# Mutating a minibinder against an ABM domain-containing protein

The target is an ABM domain-containing protein from Lactobacillaceae.

Target sequence: MTQSTQSLTVVVRLQTTTDHLTAATKVLADLIKPTRANPDCDEFRVLQDTNNQLQFTLIEQWHSIDAVKKHGASDYMQTFMAQKTLLFPVSNSEIVTEYQPQ

Starting binder sequence: SEREKELAIALIGLMFVMGAVEKIAEMLRSGKMTPEEASEALERAAKEFSEMMEEVREKYPDFEGVEDVLEWLEDLFGKKEEFVKELIEEQ

Modelled complex:
Amino acid sequence: MTQSTQSLTVVVRLQTTTDHLTAATKVLADLIKPTRANPDCDEFRVLQDTNNQLQFTLIEQWHSIDAVKKHGASDYMQTFMAQKTLLFPVSNSEIVTEYQPQ
Amino acid sequence: SEREKELAIALIGLMFVMGAVEKIAEMLRSGKMTPEEASEALERAAKEFSEMMEEVREKYPDFEGVEDVLEWLEDLFGKKEEFVKELIEEQ
Repeated sequence: MTQSTQSLTVVVRLQTTTDHLTAATKVLADLIKPTRANPDCDEFRVLQDTNNQLQFTLIEQWHSIDAVKKHGASDYMQTFMAQKTLLFPVSNSEIVTEYQPQ
Repeated sequence: SEREKELAIALIGLMFVMGAVEKIAEMLRSGKMTPEEASEALERAAKEFSEMMEEVREKYPDFEGVEDVLEWLEDLFGKKEEFVKELIEEQ
């Protein structure tokens, strides 16, 4: 019971600019392999909006809050975060719960 | 509780931004970031940190010890920010 209450889903929305698009896609691509290699990461998807190539959505699923904490302390994530504020002027993240139908 | 989980994630988010500031310094010293890029990245990181701090203060003032933790994080961020600013000026 307690382990199921520790899992979480994160939705991150990022928007870059035309001038930064090439660099932005590079840094997002560099996240994929190291994040997915983490055994506590159940899902990590990088989605690009079909009608707005400057907008990206990350879908992340983690075993626990501790897994997210360790992810954030990693070199690859700190490297991404150092560049994120420059390359993605619009960003937000949300913790969500999967809808459970009756 | 769900609110405790939300608070924990918010505090982890503040630590993510703190780590970003440390990495800006490293990338500047290794030549992977220009002084102009580092200055802009730092300014945006500081804005994000401030907004997140304000959000935590608004949403979770009822949790014991939260303000003490936030003040500690704010002081630590300020010291790291000042260090990076000085490094930028020396480049």

Every structure and effect described here comes from a computer model's assessment of the interface, not from measurement.

## Round 1: Met33→His and Arg44→Glu

In the starting binder, our first parent, loop residue Met33 rests against target Ala82, while Arg44 in helix 2 touches target Thr85 and hydrogen-bonds to its backbone. Is Met33→His with Arg44→Glu an upgrade for binding?

No, it is predicted to be a large downgrade. The binder docks differently, and neither new residue keeps a steady target contact. Losing those anchors may explain the shift, but this round cannot separate the two mutations.

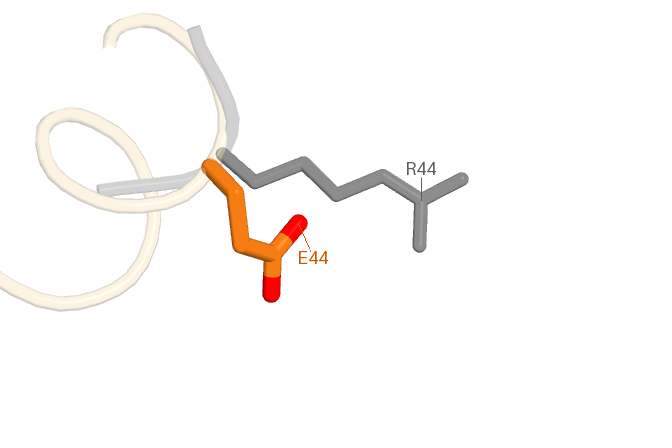
Arg44→Glu with the old binder laid onto the new pose, old side chain gray and new orange; target residues, blue in other close-ups, are too distant to draw. Throughout, dashed lines are the polar contacts of just the one model drawn; only those that persist from model to model count as bonds in the text.

## Round 2: Phe16→His

Phe16, in binder helix 1, lies against target Val68, His71, Gly72, Met77 and Met81. Does Phe16→His enhance binding?

No, it sharply reduces predicted binding. Histidine hydrogen-bonds to the backbone of target Lys69 but keeps only Gly72 among the old contacts. A polar ring is probably a poor substitute on this largely hydrophobic patch.

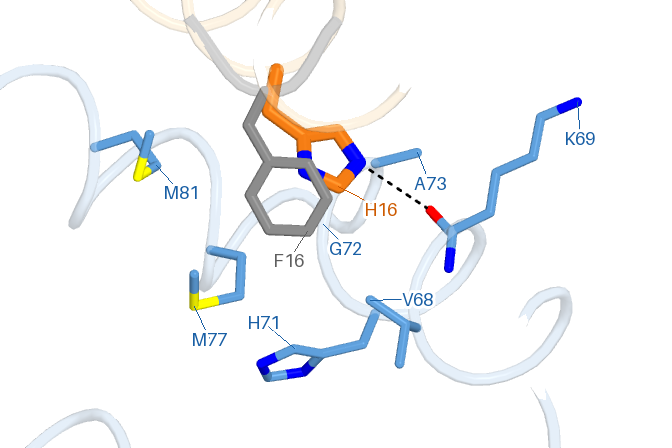
Phe16→His among target Val68, Lys69, His71, Gly72, Met77 and Met81.

## Round 3: Phe16→Trp

Tryptophan offers the same target patch a larger ring. Would Phe16→Trp compromise the binder's hold?

Yes, the hold is expected to weaken. Trp16 retains target Val68, Gly72, Met77 and Met81 but loses His71. It does less harm than histidine, suggesting that its hydrophobic face suits the site while its bulk fits imperfectly.

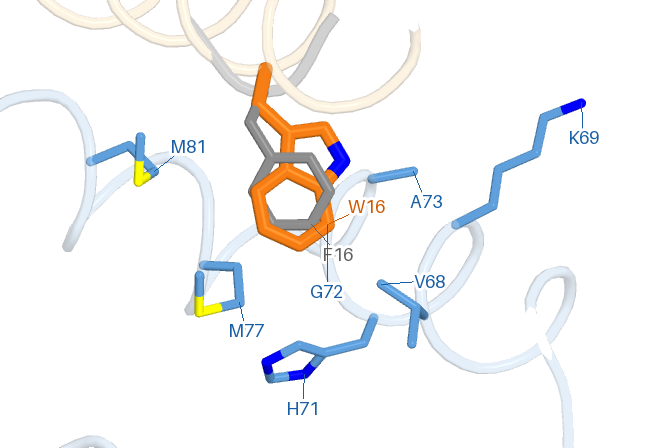
Phe16→Trp beside target Val68, His71, Gly72, Met77 and Met81.

## Round 4: Ile9→Phe

Earlier in binder helix 1, Ile9 touches target Leu8, Ile65 and Ile95. What do you think: does Ile9→Phe leave the target bound more firmly?

Yes, much more firmly in the prediction, and this variant becomes the parent. Phe9 reaches target strand residues Val10, Ser93, Glu94 and Ile95. Binder Ile12 picks up target Ile65, while binder Lys5 loses its hydrogen bond to the backbone of target Ser7. The longer hydrophobic side chain plausibly fills this site better than branched isoleucine.

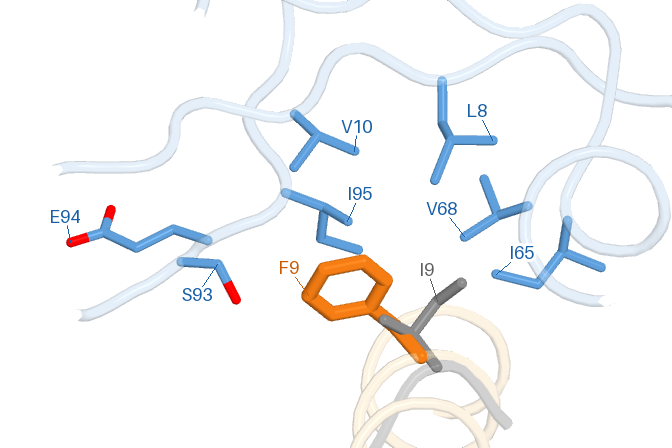
Ile9→Phe among target Leu8, Val10, Ile65, Ser93, Glu94 and Ile95.

## Round 5: Ala20→His

Ala20, in binder helix 1, sits against target Met81. Does the Ala20→His variant bind more tightly than the parent?

No, it is predicted to bind far less tightly. The model cannot place the binder reliably, so there are no new contacts to interpret. Perhaps the helix passes too close to the target here to admit a ring.

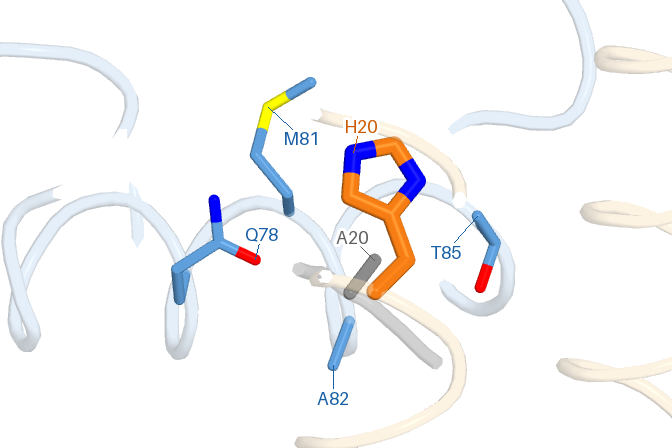
Ala20→His near target Gln78, Met81, Ala82 and Thr85.

## Round 6: Glu37→Ile

Glu37, in binder helix 2, leans on target Leu86. Is Glu37→Ile an upgrade over the parent?

Yes, it is a predicted upgrade, and we carry it forward. Ile37 itself only grazes Leu86, but binder Arg44 now meets that leucine and binder Glu48 meets target Thr85. A backbone hydrogen bond from binder Ala41 to Thr85 disappears. Removing a charge beside leucine may help the helix settle, making the benefit indirect.

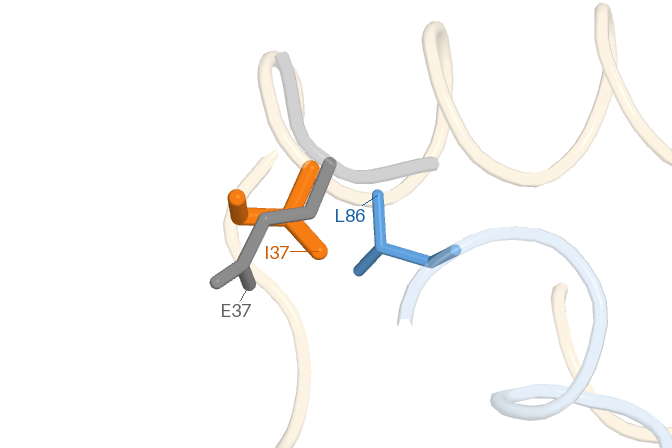
Glu37→Ile beside target Leu86.

## Round 7: Arg44→Ile

Binder Arg44 now touches target Thr85 and Leu86 and still hydrogen-bonds to the Thr85 backbone. Does Arg44→Ile enhance binding?

No, it reduces modelled binding. Isoleucine keeps both neighbours, but its side chain cannot form the hydrogen bond. Binder Met33 also loses target Ala82, and binder Glu48 loses target Thr85. These losses seem to outweigh any benefit of added hydrophobicity.

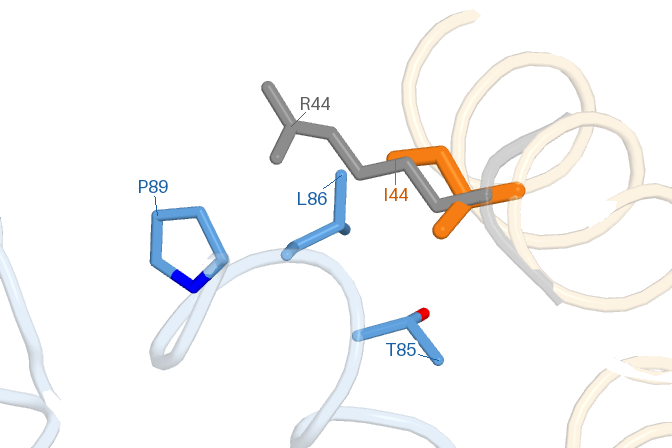
Arg44→Ile near target Thr85, Leu86 and Pro89.

## Round 8: Phe9→Ile and Phe16→Tyr

Binder Phe9 lies on the target's strands, and binder Phe16 on its helical patch around Val68 and Met81. Would Phe9→Ile with Phe16→Tyr compromise the hold?

Yes, the predicted hold loosens. Ile9 returns to target Leu8, Ile65 and Ile95, while binder Lys5 and Ile12 lose Ile95 and Ile65, respectively. Tyr16 hydrogen-bonds to the backbones of target Val68 and Gly72 and keeps the old packing except for His71. Undoing round 4 probably costs something, so tyrosine's own effect remains unknown.

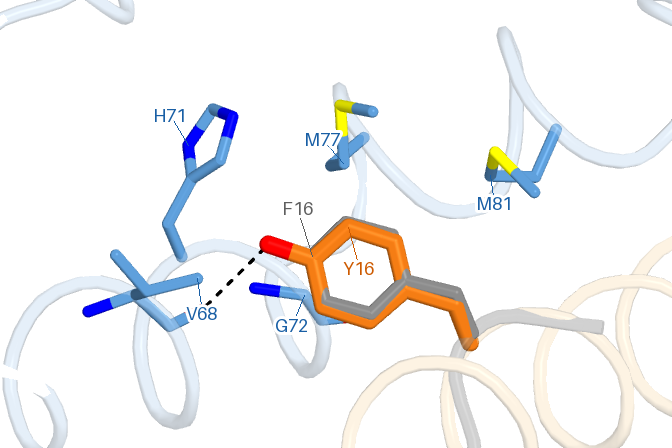
Phe16→Tyr among target Val68, His71, Gly72, Met77 and Met81.

## Round 9: Phe16→Met and Ala20→Gly

Binder Phe16 and Ala20, a helical turn apart, both touch target Met81, with Phe16 also covering Val68, His71, Gly72 and Met77. Would you say Phe16→Met with Ala20→Gly leaves the target bound more firmly?

Yes, more firmly as modelled, and both mutations join the parent. Met16 contacts target Gly72 and Met81, while Gly20 skims Gln78, Met81 and Ala82. Binder Phe9 gains target Ile65 and Val68, although binder Met15, Met27 and Met33 lose target Lys69, Gln83 and Ala82, respectively. Less bulk may let helix 1 seat better, but neither mutation can be credited alone.

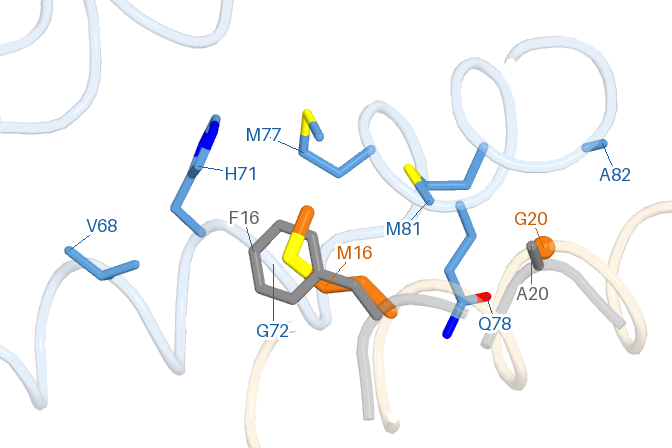
Phe16→Met and Ala20→Gly facing target Val68, Gly72, Gln78, Met81 and Ala82.

## Round 10: Gly20→Asp

Binder Gly20 lies just within reach of target Gln78, Met81 and Ala82. Does the Gly20→Asp variant bind more tightly than the parent?

No, far less tightly by prediction, and no dependable docking arrangement emerges. As with histidine, crowding is a likely cause, here perhaps compounded by the cost of burying a charge.

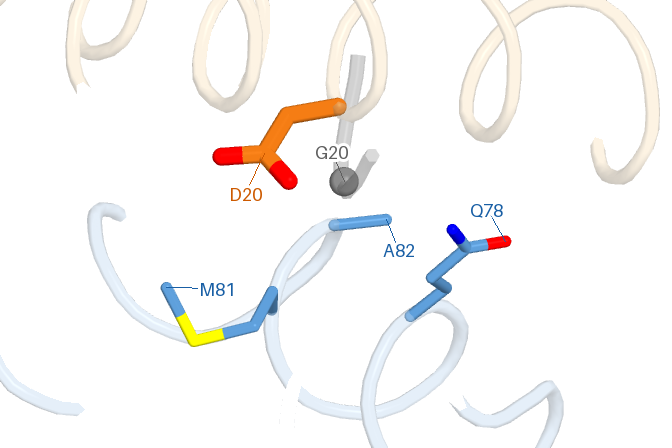
Gly20→Asp opposite target Gln78, Met81 and Ala82.

## Round 11: Glu22→Arg

Glu22, in binder helix 1, only brushes target Gln78. Is the charge reversal Glu22→Arg an upgrade?

No, it is computed to be a sideways move, and the parent stays. Arg22 does hydrogen-bond to Gln78, but at an interface's edge such a bond may do little more than replace one with water.

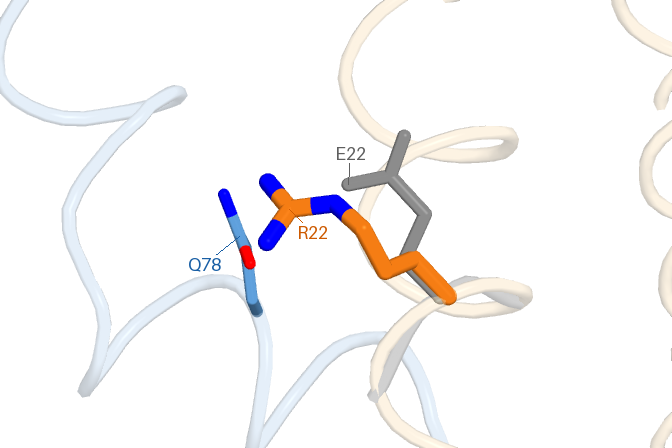
Glu22→Arg beside target Gln78.

## Round 12: Val17→Asn

Val17, also in binder helix 1, makes glancing contact with target Met81. Does Val17→Asn enhance binding?

No, predicted binding is essentially unaltered, so valine stays. Asn17 is just as marginal a neighbour of Met81, which probably explains why its polarity matters so little.

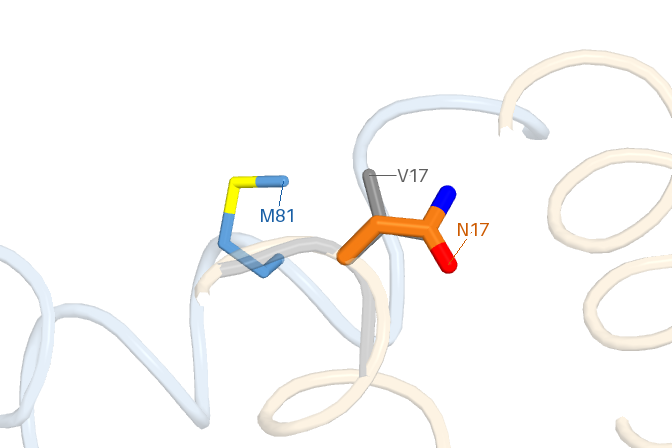
Val17→Asn near target Met81.

## Round 13: Phe9→Asn and Gly20→Asn

Binder Phe9 now contacts target Val10, Ile65, Val68, Ser93, Glu94 and Ile95, while binder Gly20 skims the target helix around Met81. Would Phe9→Asn with Gly20→Asn compromise the hold?

Yes, the hold is expected to suffer severely, and the binder's placement becomes uncertain. Lost hydrophobic packing at position 9 and crowding at position 20 could each contribute.

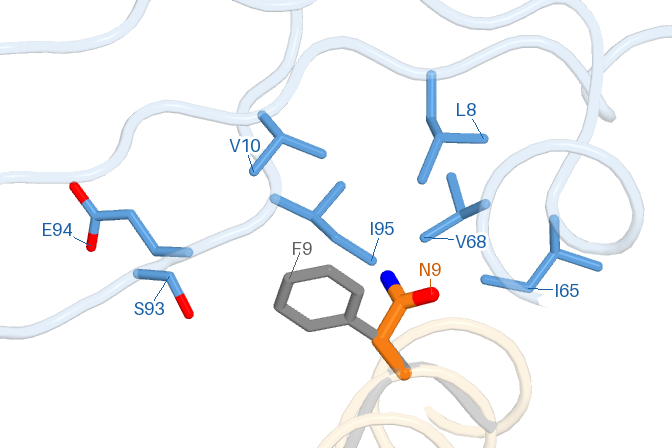
Phe9→Asn, with the variant laid onto the parent's pose, among target Val10, Ile65, Val68 and Ile95.

## Round 14: Glu6→Ala

Glu6, early in binder helix 1, scarcely reaches target Ile95. What is your guess: does Glu6→Ala leave the target bound more firmly?

No, about as firmly in the model, and the mutation is not kept. Ala6 remains peripheral. Binder Lys5, Ala8 and Met27 gain target Leu8, Ile65 and Gln83, respectively, while binder Phe9 loses Ile65, a reshuffle with little apparent net effect.

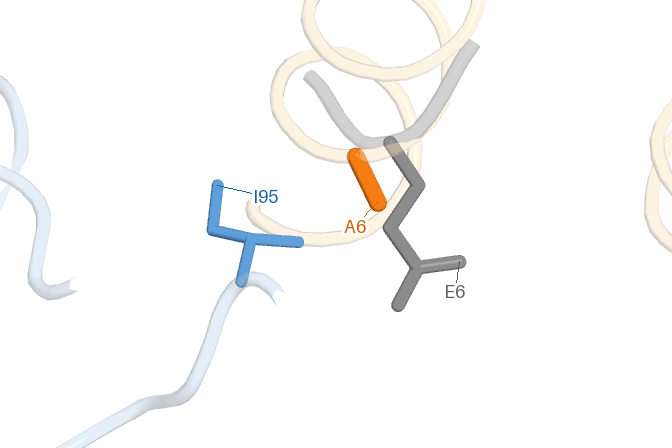
Glu6→Ala near target Ile95.

## Round 15: Ser1→His

Ser1, at the binder's tip, has no lasting contact with the target. Does the Ser1→His variant bind more tightly?

No, it is predicted to bind about as tightly, so the parent stands. His1 merely grazes target Gln3, presumably too lightly to matter.

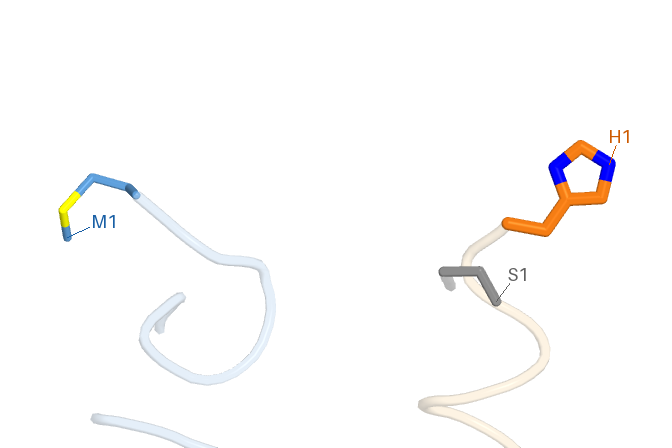
Ser1→His near target Met1.

## Round 16: Phe9→Asn and Gly20→Leu

Binder Phe9 still bridges the target's strands and helical Ile65 and Val68, and binder Gly20 still skims target Met81. Is Phe9→Asn with Gly20→Leu an upgrade?

No, it is a steep predicted downgrade, again without a trustworthy placement. Making position 20 hydrophobic does not rescue the Asn9 design. Leucine may itself be too large, though the pairing leaves that unproven.

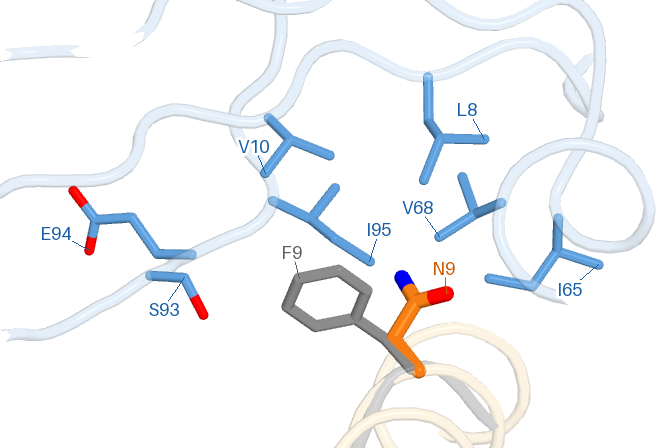
Phe9→Asn, with this variant laid onto the parent's pose, near target Val10, Ile65, Val68 and Ile95.

## Round 17: Phe9→Met

Now a flexible hydrophobic chain replaces the binder ring that sits among target Val10, Ile65, Val68 and Ile95. Does Phe9→Met enhance binding?

No, computed binding hardly changes, and phenylalanine stays. Met9 touches target Leu8, Val68 and Ile95, while binder Lys5 and Ala8 take over from Ile12 against target Ile65. This suggests that hydrophobic reach matters more here than aromaticity.

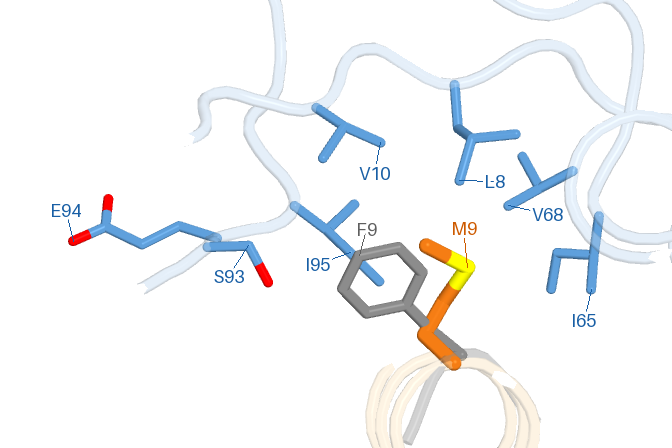
Phe9→Met among target Leu8, Val10, Ile65, Val68 and Ile95.

## Round 18: Arg44→Glu

In this parent, binder Arg44 lies against target Thr85 and Leu86. Would Arg44→Glu alone compromise the hold?

Unlikely; the predicted hold stays about the same, and arginine is retained. Glu44 keeps both contacts, while binder Met33 gains target Gln83 and binder Ala41 gains target Leu86. Unlike in rounds 1 and 7, Arg44 has no hydrogen bond to Thr85 to lose, which may explain the tolerance. Because the parents differ, we cannot simply blame Met33→His for round 1.

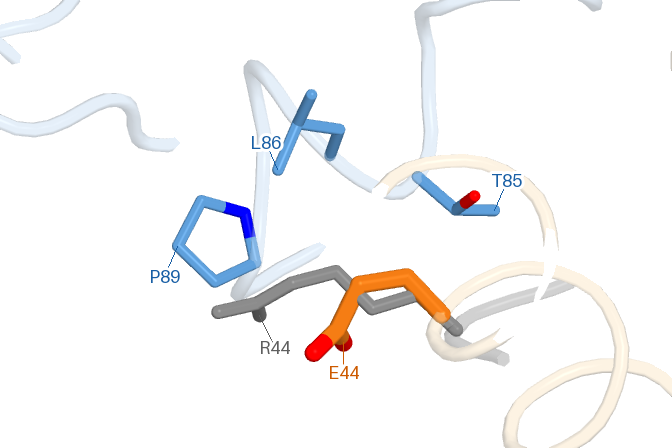
Arg44→Glu near target Thr85, Leu86 and Pro89.

## The design with Ile9→Phe, Phe16→Met, Ala20→Gly and Glu37→Ile

The best design overall is the parent from round 9. Its interface is modelled with confidence, and it is predicted to bind far better than the starting binder.

Final binder sequence: SEREKELAFALIGLMMVMGGVEKIAEMLRSGKMTPEIASEALERAAKEFSEMMEEVREKYPDFEGVEDVLEWLEDLFGKKEEFVKELIEEQ

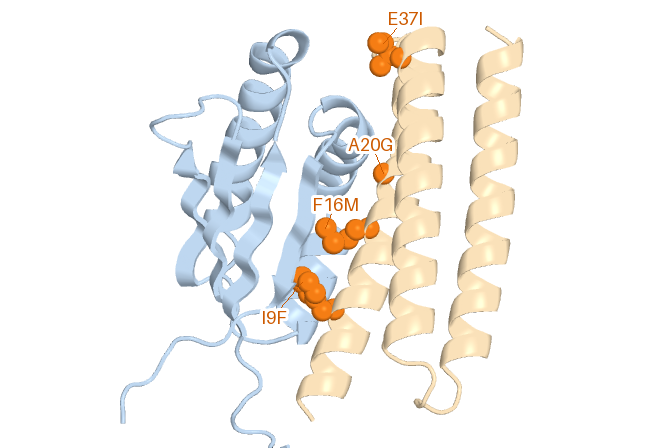
The whole final complex, with the target pale blue, the binder pale orange and the side chains that differ from the start as orange spheres.

## What does this target want from a binder?

The predictions favor a long hydrophobic side chain at binder position 9, phenylalanine or methionine, reaching toward target Val68 and Ile95. Facing target Gly72 and Met81, they favor methionine at 16 paired with glycine at 20. Histidine and tryptophan at 16 both fall short of phenylalanine. Position 20 appears to need a tiny residue: every variant with something larger than alanine there fares very poorly, although some also carry asparagine at 9.

Binder Ile12 and Ile24 add packing against target Ile65 and Ala82, and binder Lys23 and Glu48 form salt bridges with target Asp75 and Lys84, though none of these is tested by mutation. Near target Thr85 and Leu86, the predictions prefer isoleucine to glutamate at binder position 37, and favor keeping Arg44 where it hydrogen-bonds to the target backbone. The mutations tried at peripheral binder positions 1, 6, 17 and 22 change little. Above all, the predictions favor closely fitted hydrophobic packing along helix 1, avoiding polar replacements at 9 and 16 and bulk or charge at 20.